A phenylalanine, following a leucine and a histidine along one strand, marked the site on this target, a DUF4399 domain-containing protein from Gammaproteobacteria. The binder was a nanobody of 122 residues. All structures and changes in binding described here were predicted by computer, with nothing measured at the bench.

Target: MDKTFKVKFGVEGIALAPAGDQTANTGHHHLLIDVDQLPAENLPIPMDANHLHFGKAQTETEVTLTPGKHTLQLELGDKNHVPFNPVIVSKKITVTVK

Starting nanobody: EVQLQASGGGFVQPGGSLRLSCAASGSTLSNYVIGWFRQAPGKEREFVSAINNNRVIVSYYADSVKGRFTISRDNSKNTVYLQMNSLRAEDTATYYCAPTGIDGSYPRGSYWGQGTQVTVSS

Predicted structure:
Amino acid sequence: MDKTFKVKFGVEGIALAPAGDQTANTGHHHLLIDVDQLPAENLPIPMDANHLHFGKAQTETEVTLTPGKHTLQLELGDKNHVPFNPVIVSKKITVTVK
Amino acid sequence: EVQLQASGGGFVQPGGSLRLSCAASGSTLSNYVIGWFRQAPGKEREFVSAINNNRVIVSYYADSVKGRFTISRDNSKNTVYLQMNSLRAEDTATYYCAPTGIDGSYPRGSYWGQGTQVTVSS
């Protein structure tokens, strides 16, 4: 049975801003779903079903997990969707749904 | 290359319901976030809702439709649905589906097509 969770986005030491905003040291959350390795650090984070771009400075989202094992991790991208150096990521969480 | 077809529009009274379909062909939706957008005459196209097509499902809604519209998918039919409840006159628009960022910030405009008309009127 699918289960729905609320994921809260946390940022320390960096502010949230909409995508394309030129404000320095701002970033946007990318929700990485079932991603084993972080995206390349000098290229835009992919924007697909496994790399969800939240471009409106959101602080949370709801996710629905199908049965099985899943991983979730947040990564901040800059105004051009490129990871920060050093990368700013959350702990990778593993959730198993029966 | 995926091809998308929006359908299911129609006439409905205020308070009524409709379900729109965005059927994909040519490829599966497995790597796409699919969103619904709408455009009323004389207004700019606006984001409605989006959903990813993965084992972890994330859906997102514009504030104006949250609580009234529900986006969903059926992978076996390669289709994304928009269930629209409690319809209001201001929901009258042509509805389009396209690949997009989860919050509508990067719509793939080459996918707009003809859309499907929703008219809410007494």

Residues are numbered sequentially along each chain, without an antibody numbering scheme. In the starting model, the binder's CDR2 lay along the target's Val63 to Thr66, CDR1 met its Ala49, and CDR3 reached its Phe54, Lys56 and Met47. Each variant was made from, and compared with, the best design so far, called the incumbent.

In the N52Y/I102V variant, the predicted interaction with the target was greatly weakened. The binder's Asn52 in CDR2 had hydrogen-bonded to the backbone of target Ala49, while its Ile102 in CDR3 had packed against target Leu52 and Phe54. No reliable pose emerged, and either the added ring or the shortened side chain could have been responsible.

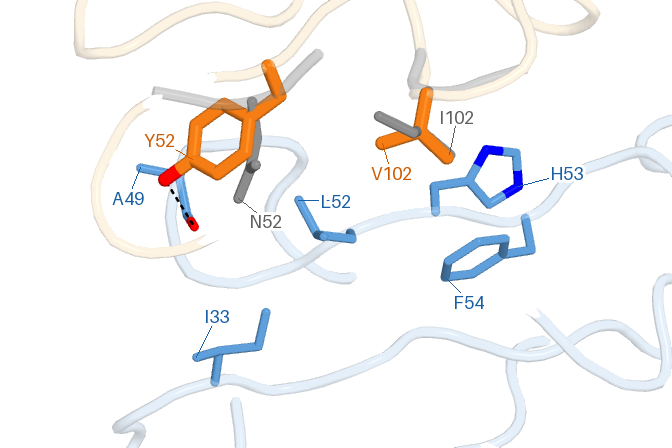
N52Y/I102V near target Ala49, Leu52 and Phe54, with old side chains in gray, new ones in orange and target residues in blue. Here and below, any dashes link polar atoms that lie close in one sampled model; a bond that most other predictions lack is treated as absent in the text.

Carrying V56M, the binder was predicted to bind far worse than the incumbent. Its Val56 in CDR2 had rested against the target's Ile33, Leu65 and His70, and the variant could not be placed with confidence. Methionine is also hydrophobic, so its long, flexible, unbranched shape was the likelier difficulty.

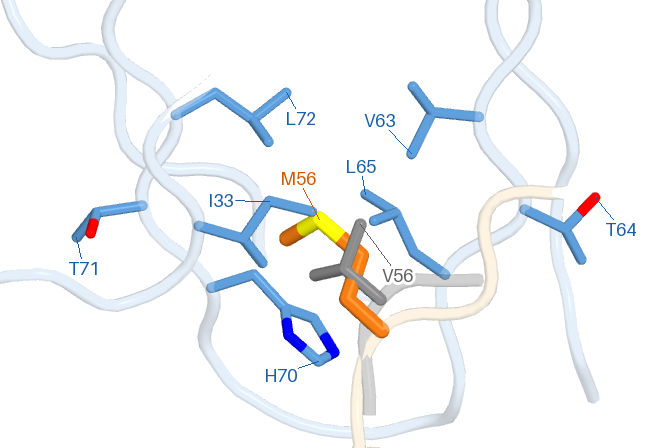
V56M near target Ile33, Leu65 and His70.

Under Y32F/R55Y, the modelled interface became weaker. The binder's Tyr32 in CDR1 had only grazed target Ala49, but its Arg55 in CDR2 had formed a salt bridge with target Asp34 and hydrogen bonds to Thr66 and the Lys69 backbone. Tyrosine cannot supply that charge, although the paired mutations and an uncertain pose left the cause open.

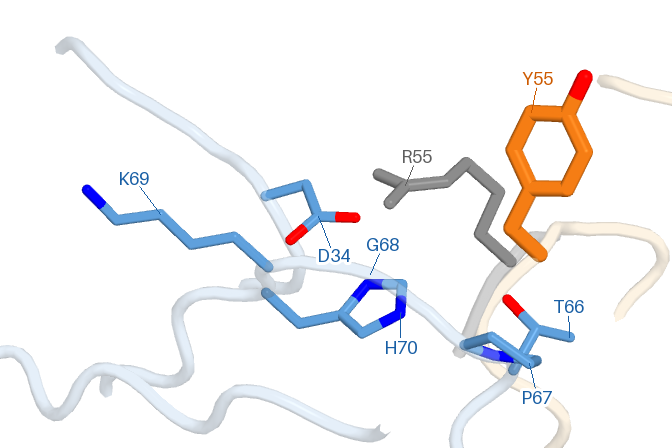
R55Y near target Asp34, Thr66 and Lys69.

The binder was altered by N54E/P107N, and its predicted grip tightened. In CDR2, Asn54 had hydrogen-bonded to target Asn50, whereas Glu54 merely brushed target Thr66. Position 107 in CDR3 made no lasting contact before or after. The hydrogen bonds from binder Arg55 to target Lys69 and from binder Tyr106 to target His81 also disappeared, so the contacts did not explain the gain. This variant became the incumbent.

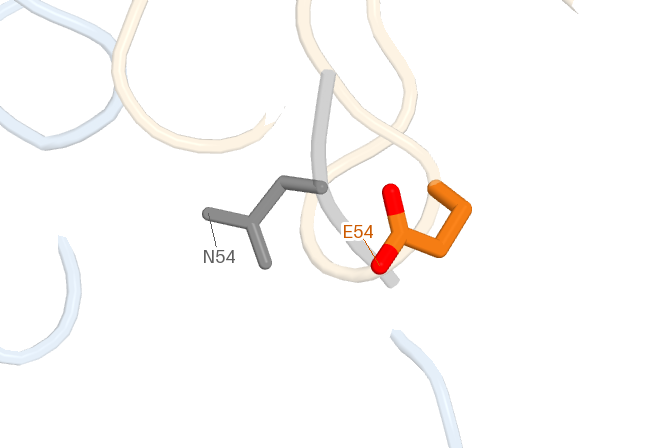
N54E, with the old binder laid onto the new pose and no target residue near enough to be drawn.

Introduced into this binder, S30D/I102L was a large setback for predicted binding. Its Ser30 in CDR1 had scarcely reached target Ala49, and its Ile102 had leaned on target Phe54. Leucine keeps the volume of isoleucine but moves the branch, while aspartate adds a charge. Either might explain why no dependable pose was found.

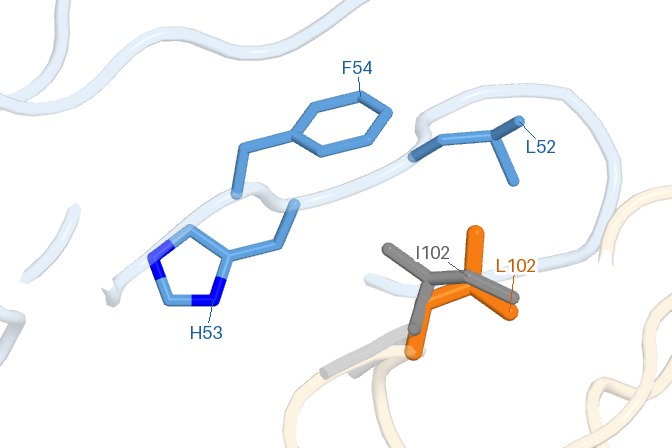
I102L near target Leu52, His53 and Phe54.

In the I102H variant, the computed interaction was sharply weakened. The binder's aliphatic contact with target Phe54 was exchanged for a polar ring, and the complex could no longer be modelled reliably. Since this mutation stood alone, it suggested that the surface beside Phe54 suited a nonpolar side chain of isoleucine's shape.

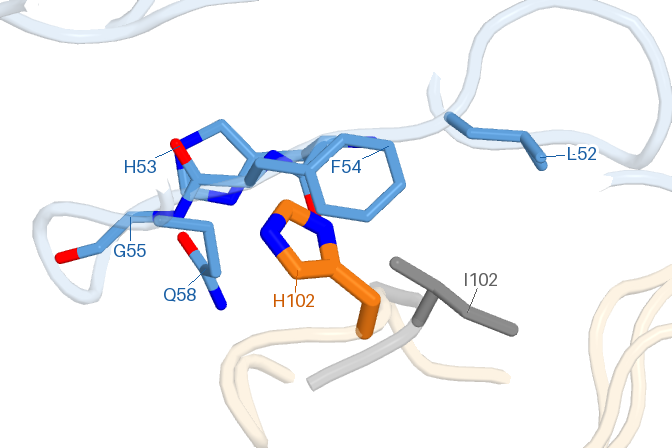
I102H laid onto the earlier design's pose, near target Leu52, Phe54 and Gly55.

Carrying Y32V, the binder was impaired in predicted binding. Valine grazed target Ala49 just as tyrosine had, and binder Ile102 gained packing on target Leu52. However, binder Asn31 lost its backbone hydrogen bond with Ala49, and binder Tyr106 left target His53 and His81. Tyr32 therefore seemed to help position the binder's loops, despite making little contact itself.

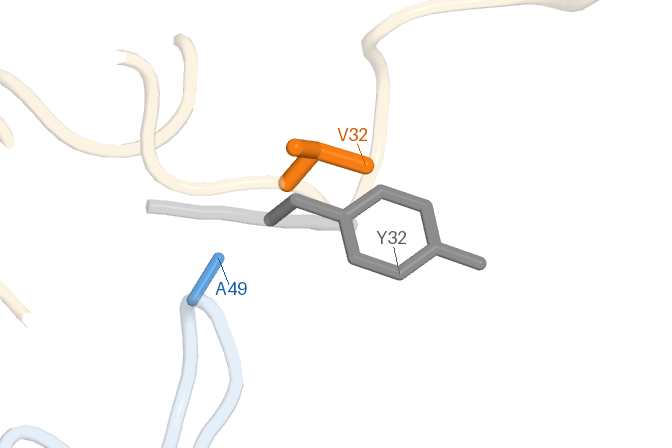
Y32V near target Ala49.

Under T100V, the modelled interface became much weaker. The binder's Thr100 in CDR3 had only skimmed target Met47, so direct contact hardly explained the loss of a credible pose. Valine has nearly the same shape but lacks the hydroxyl, which may have helped organize the loop.

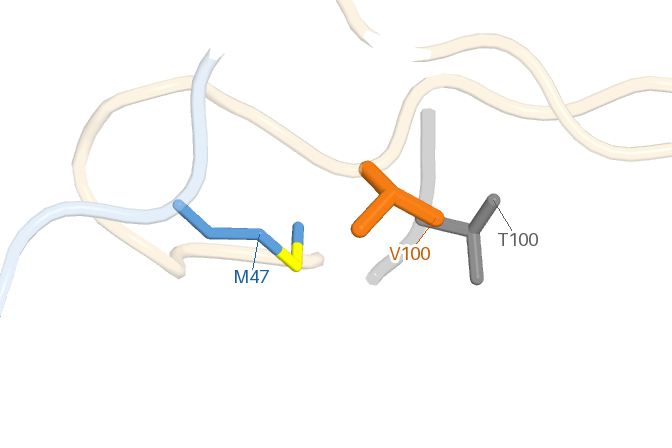
T100V laid onto the earlier design's pose, near target Met47.

With R55L/S105Y, the binder's predicted grip loosened. Its Arg55 had paired with target Asp34, and its Ser105 in CDR3 had sat against target Lys56. One mutation removed a charge and the other put a large ring in place of a small side chain. The pose was too uncertain to show which mattered.

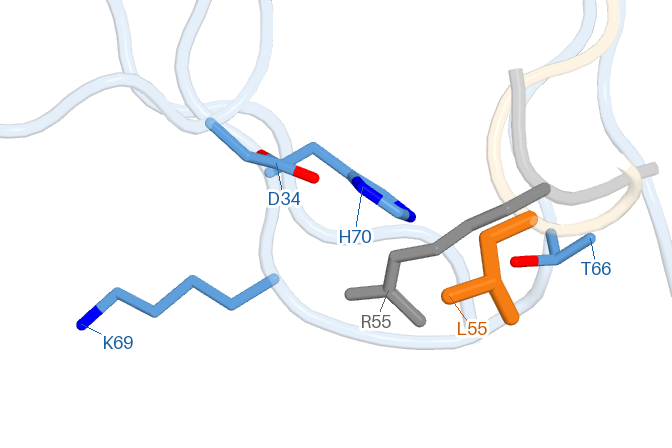
R55L near target Asp34, Thr66 and His70.

T100S/Y106I was a severe setback for computed binding. The binder's Tyr106 in CDR3 had spread across the target's Met47, His53 and His81, a surface that isoleucine would probably cover less well. Serine kept a hydroxyl at position 100, beside target Met47, but lost a methyl group. No trustworthy pose was obtained, and the two effects could not be separated.

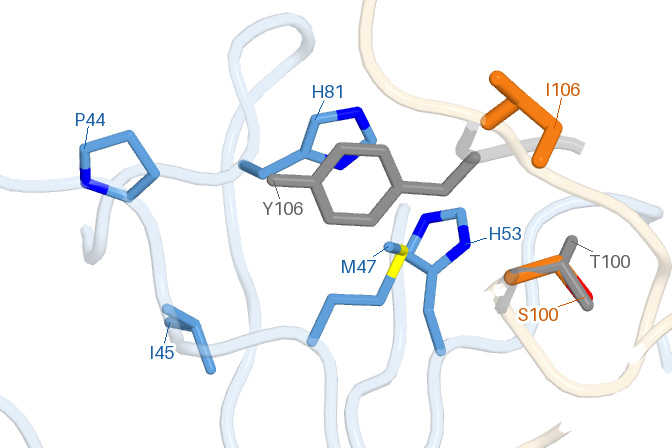
T100S/Y106I laid onto the earlier design's pose, near target Met47, His53 and His81.

In the I102F variant, the predicted interaction was greatly weakened. Phenylalanine might in principle have stacked on target Phe54, where the binder's isoleucine had packed, but the model settled on no clear arrangement. Together with the histidine result, this suggested that a ring fitted poorly here, whether polar or not.

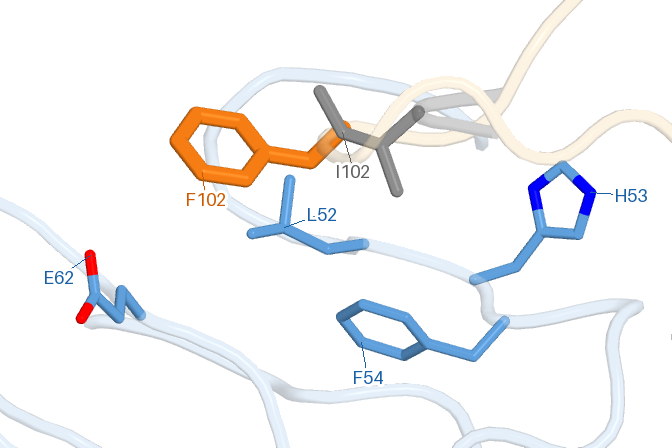
I102F near target Leu52, His53 and Phe54.

Carrying R55G/V56N, the binder was severely impaired in modelled binding, and its placement became uncertain. Glycine removed the side chain that had paired with target Asp34 and probably made CDR2 more flexible. Asparagine brought an amide to the target's nonpolar Ile33 and Leu65, where valine had packed. Both were plausible costs.

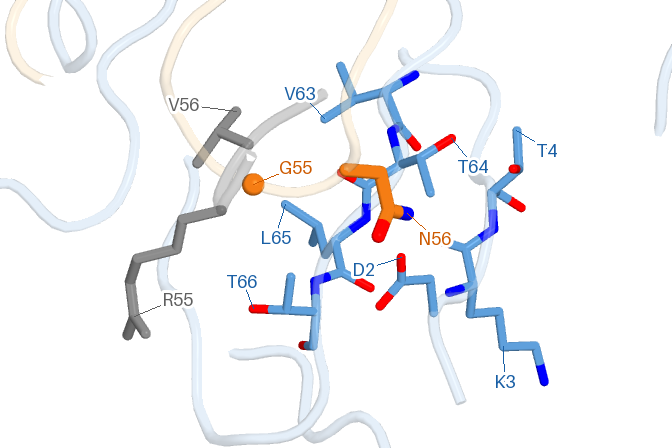
R55G/V56N laid onto the earlier design's pose, near target Val63, Leu65 and Thr66.

Under Y32H/R55M, the predicted interface became weaker. The binder's Met55 kept the backbone pairing with target Thr66 but lost the salt bridge to Asp34, while its His32 still brushed target Ala49. Binder Arg108 gained a hydrogen bond to the target's Met47 backbone. As with Y32V, binder Asn31 lost its bond to Ala49 and binder Tyr106 left target His53, so the cost could not be assigned to the missing charge alone.

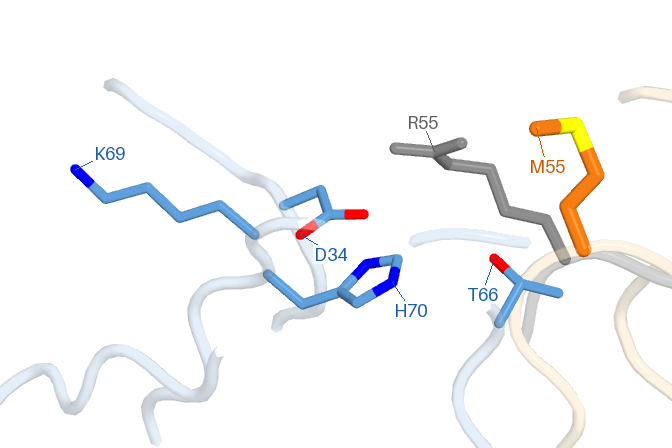
R55M near target Asp34, Thr66 and His70.

The binder was altered by D103R/Y106K, and its computed grip loosened greatly. Its Asp103 in CDR3 had hydrogen-bonded to target Gln58 and the backbone of Gly55 and Lys56. Arginine is a poor substitute for such an acceptor and would bring positive charge near Lys56. Lysine at binder position 106 also removed the ring lying on target Met47, His53 and His81. No convincing pose remained to distinguish these losses.

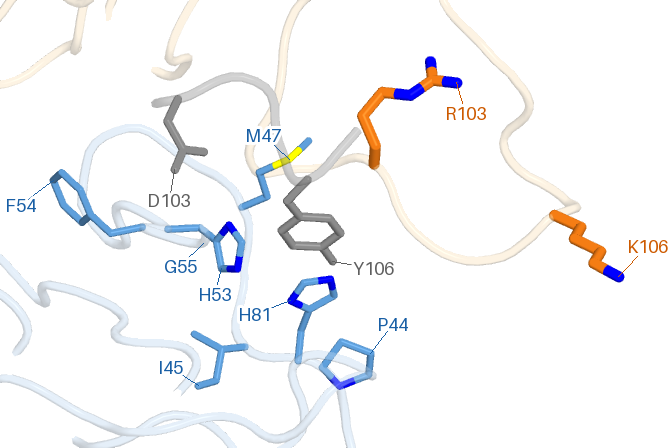
D103R/Y106K laid onto the earlier design's pose, near target Met47, Phe54, Gly55 and His81.

N52W/G101H was a major setback for predicted binding. The binder's Asn52 had bonded to the backbone of target Ala49, and its Gly101 in CDR3 had lain just within reach of target Met47 and His53. Both positions received bulky rings, so crowding was a reasonable guess, though no reliable pose was available to confirm it.

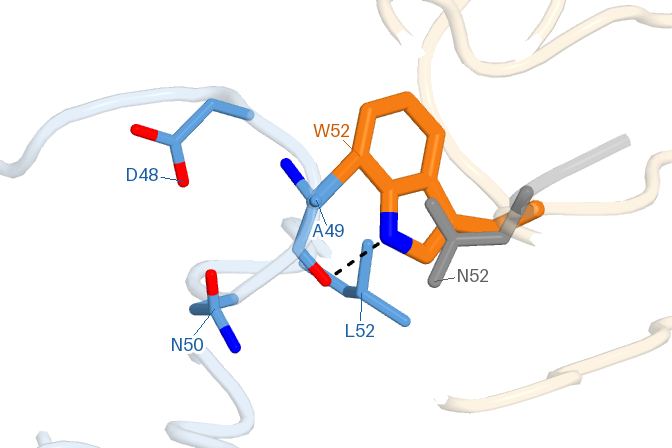
N52W near target Ala49, Asn50 and Leu52.

In the N31Q/N52G variant, the modelled interaction was much weakened, and the pose was left unresolved. Both binder asparagines had hydrogen-bonded to the backbone of target Ala49. Glutamine could in principle keep the main-chain bond made by position 31, whereas glycine removed the amide at 52. Asn52 thus looked useful, but it was never changed alone.

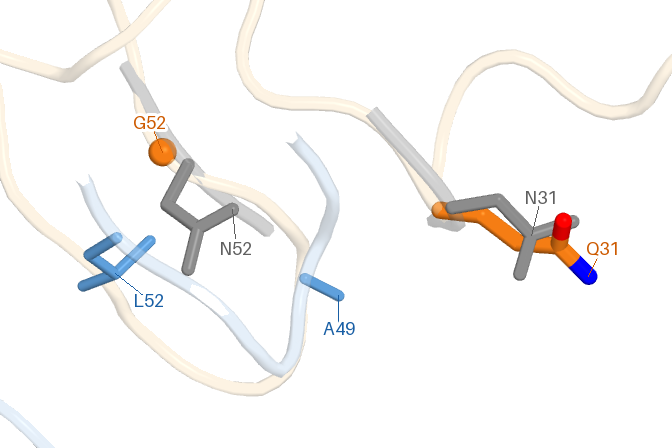
N31Q/N52G near target Ala49 and Leu52.

Carrying V56I, the binder was greatly improved in predicted binding. Its Ile56 kept valine's packing on target Ile33 and Leu65 and also reached target Asn50. Isoleucine adds one carbon while retaining the branch next to the backbone, so it probably filled spare room without disturbing the strand, as methionine may have failed to do. This variant became the incumbent.

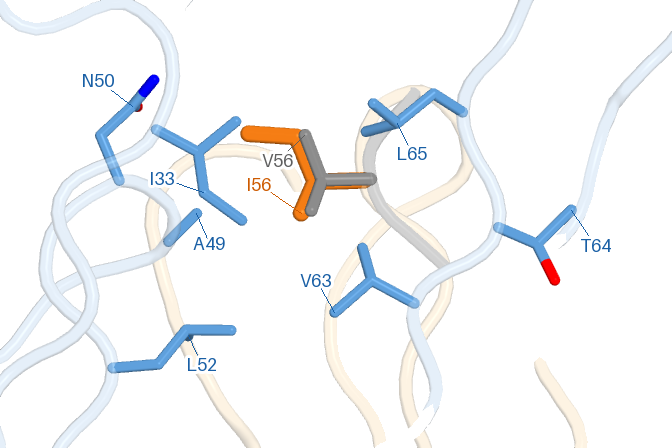
V56I near target Ile33, Asn50 and Leu65.

Under E54D/S105T, the computed interface became stronger. The binder's Asp54 only skimmed target Thr66, as glutamate had. Its Thr105 kept serine's hydrogen bond to target His53 and added packing on Gly55 and Lys56. Binder Tyr106 gained contact with target His30, while binder Asp103 lost a hydrogen bond from its own backbone to target Lys56. The added methyl offered a plausible explanation, but neither mutation was isolated. Both were carried forward in the new incumbent.

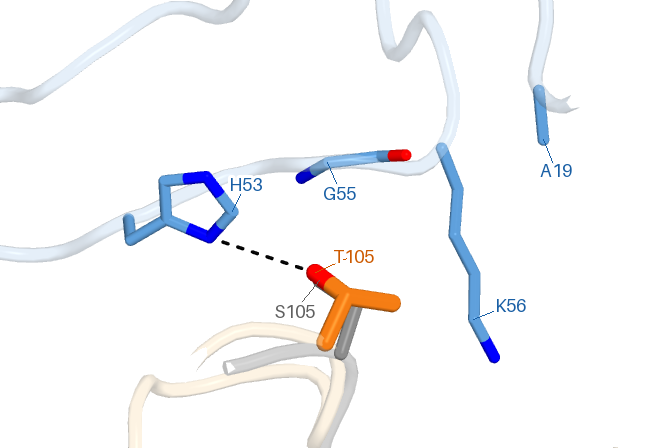
S105T near target His53, Gly55 and Lys56.

With Y106I/N107Y, the binder's predicted grip loosened. Its Tyr106 had packed on target His30, Met47, His53 and His81 and bonded to the Ile45 backbone, whereas Ile106 made no lasting contact. The new Tyr107 took over that bond and packed on target Pro44, Met47 and His81. Binder Ile102 gained contact with target Leu52, and Asp103 with His53, but the binder's Tyr60 and Asp103 both lost their bonds to target Gln58. Moving the ring apparently recovered its own contacts in part, at the expense of others.

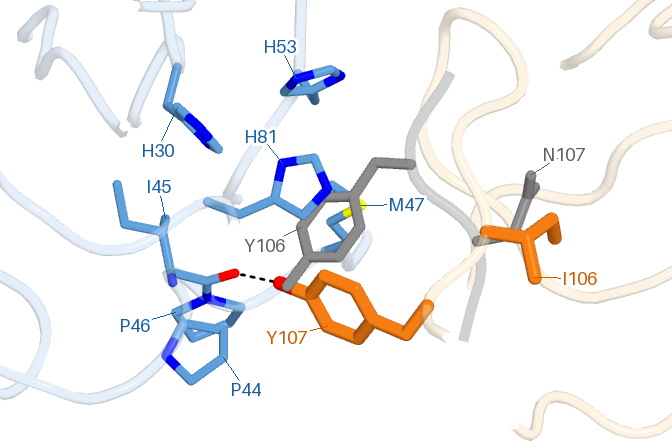
Y106I/N107Y near target Pro44, Ile45, Met47 and His81.

The best design overall was therefore the E54D/S105T variant, which differed from the start by N54D/V56I/S105T/P107N. Its interface was modelled with confidence, and it was predicted to bind far better than the starting nanobody.

Final nanobody: EVQLQASGGGFVQPGGSLRLSCAASGSTLSNYVIGWFRQAPGKEREFVSAINNDRIIVSYYADSVKGRFTISRDNSKNTVYLQMNSLRAEDTATYYCAPTGIDGTYNRGSYWGQGTQVTVSS

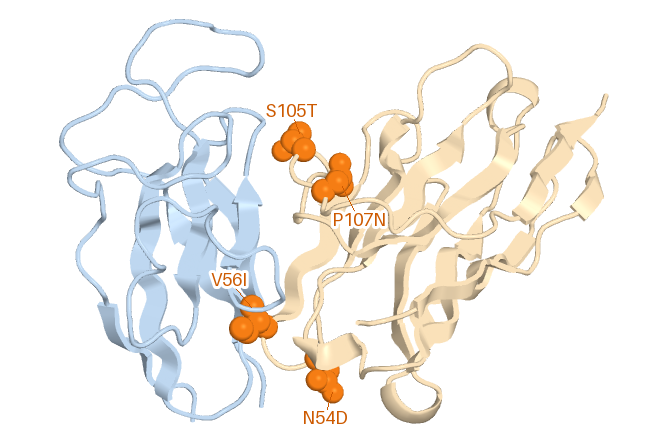
The whole final complex, with the target in pale blue, the binder in pale orange and side chains that differ from the start as orange spheres.

The predictions favored a CDR2 that paired its backbone with target Thr64 and Thr66 and presented branched, nonpolar side chains. Binder Ile56, against target Ile33 and Leu65, gave the clearest gain, with Val58 packing on target Leu52 and Val63. The binder's Asn31 and Asn52 held the backbone of target Ala49. Arginine remained preferred at binder position 55, although it was only ever replaced alongside another mutation and its salt bridge was absent from the final model.

In CDR3, the predictions favored isoleucine at 102 against target Phe54, aspartate at 103 toward Gly55, Lys56 and Gln58, a small hydroxyl-bearing residue at 105 beside His53, and tyrosine at 106 across Met47 and the neighboring histidines. They argued against rings at binder position 102, methionine at 56, and replacing Tyr32 or Thr100, which appeared to matter despite their faint contact with the target.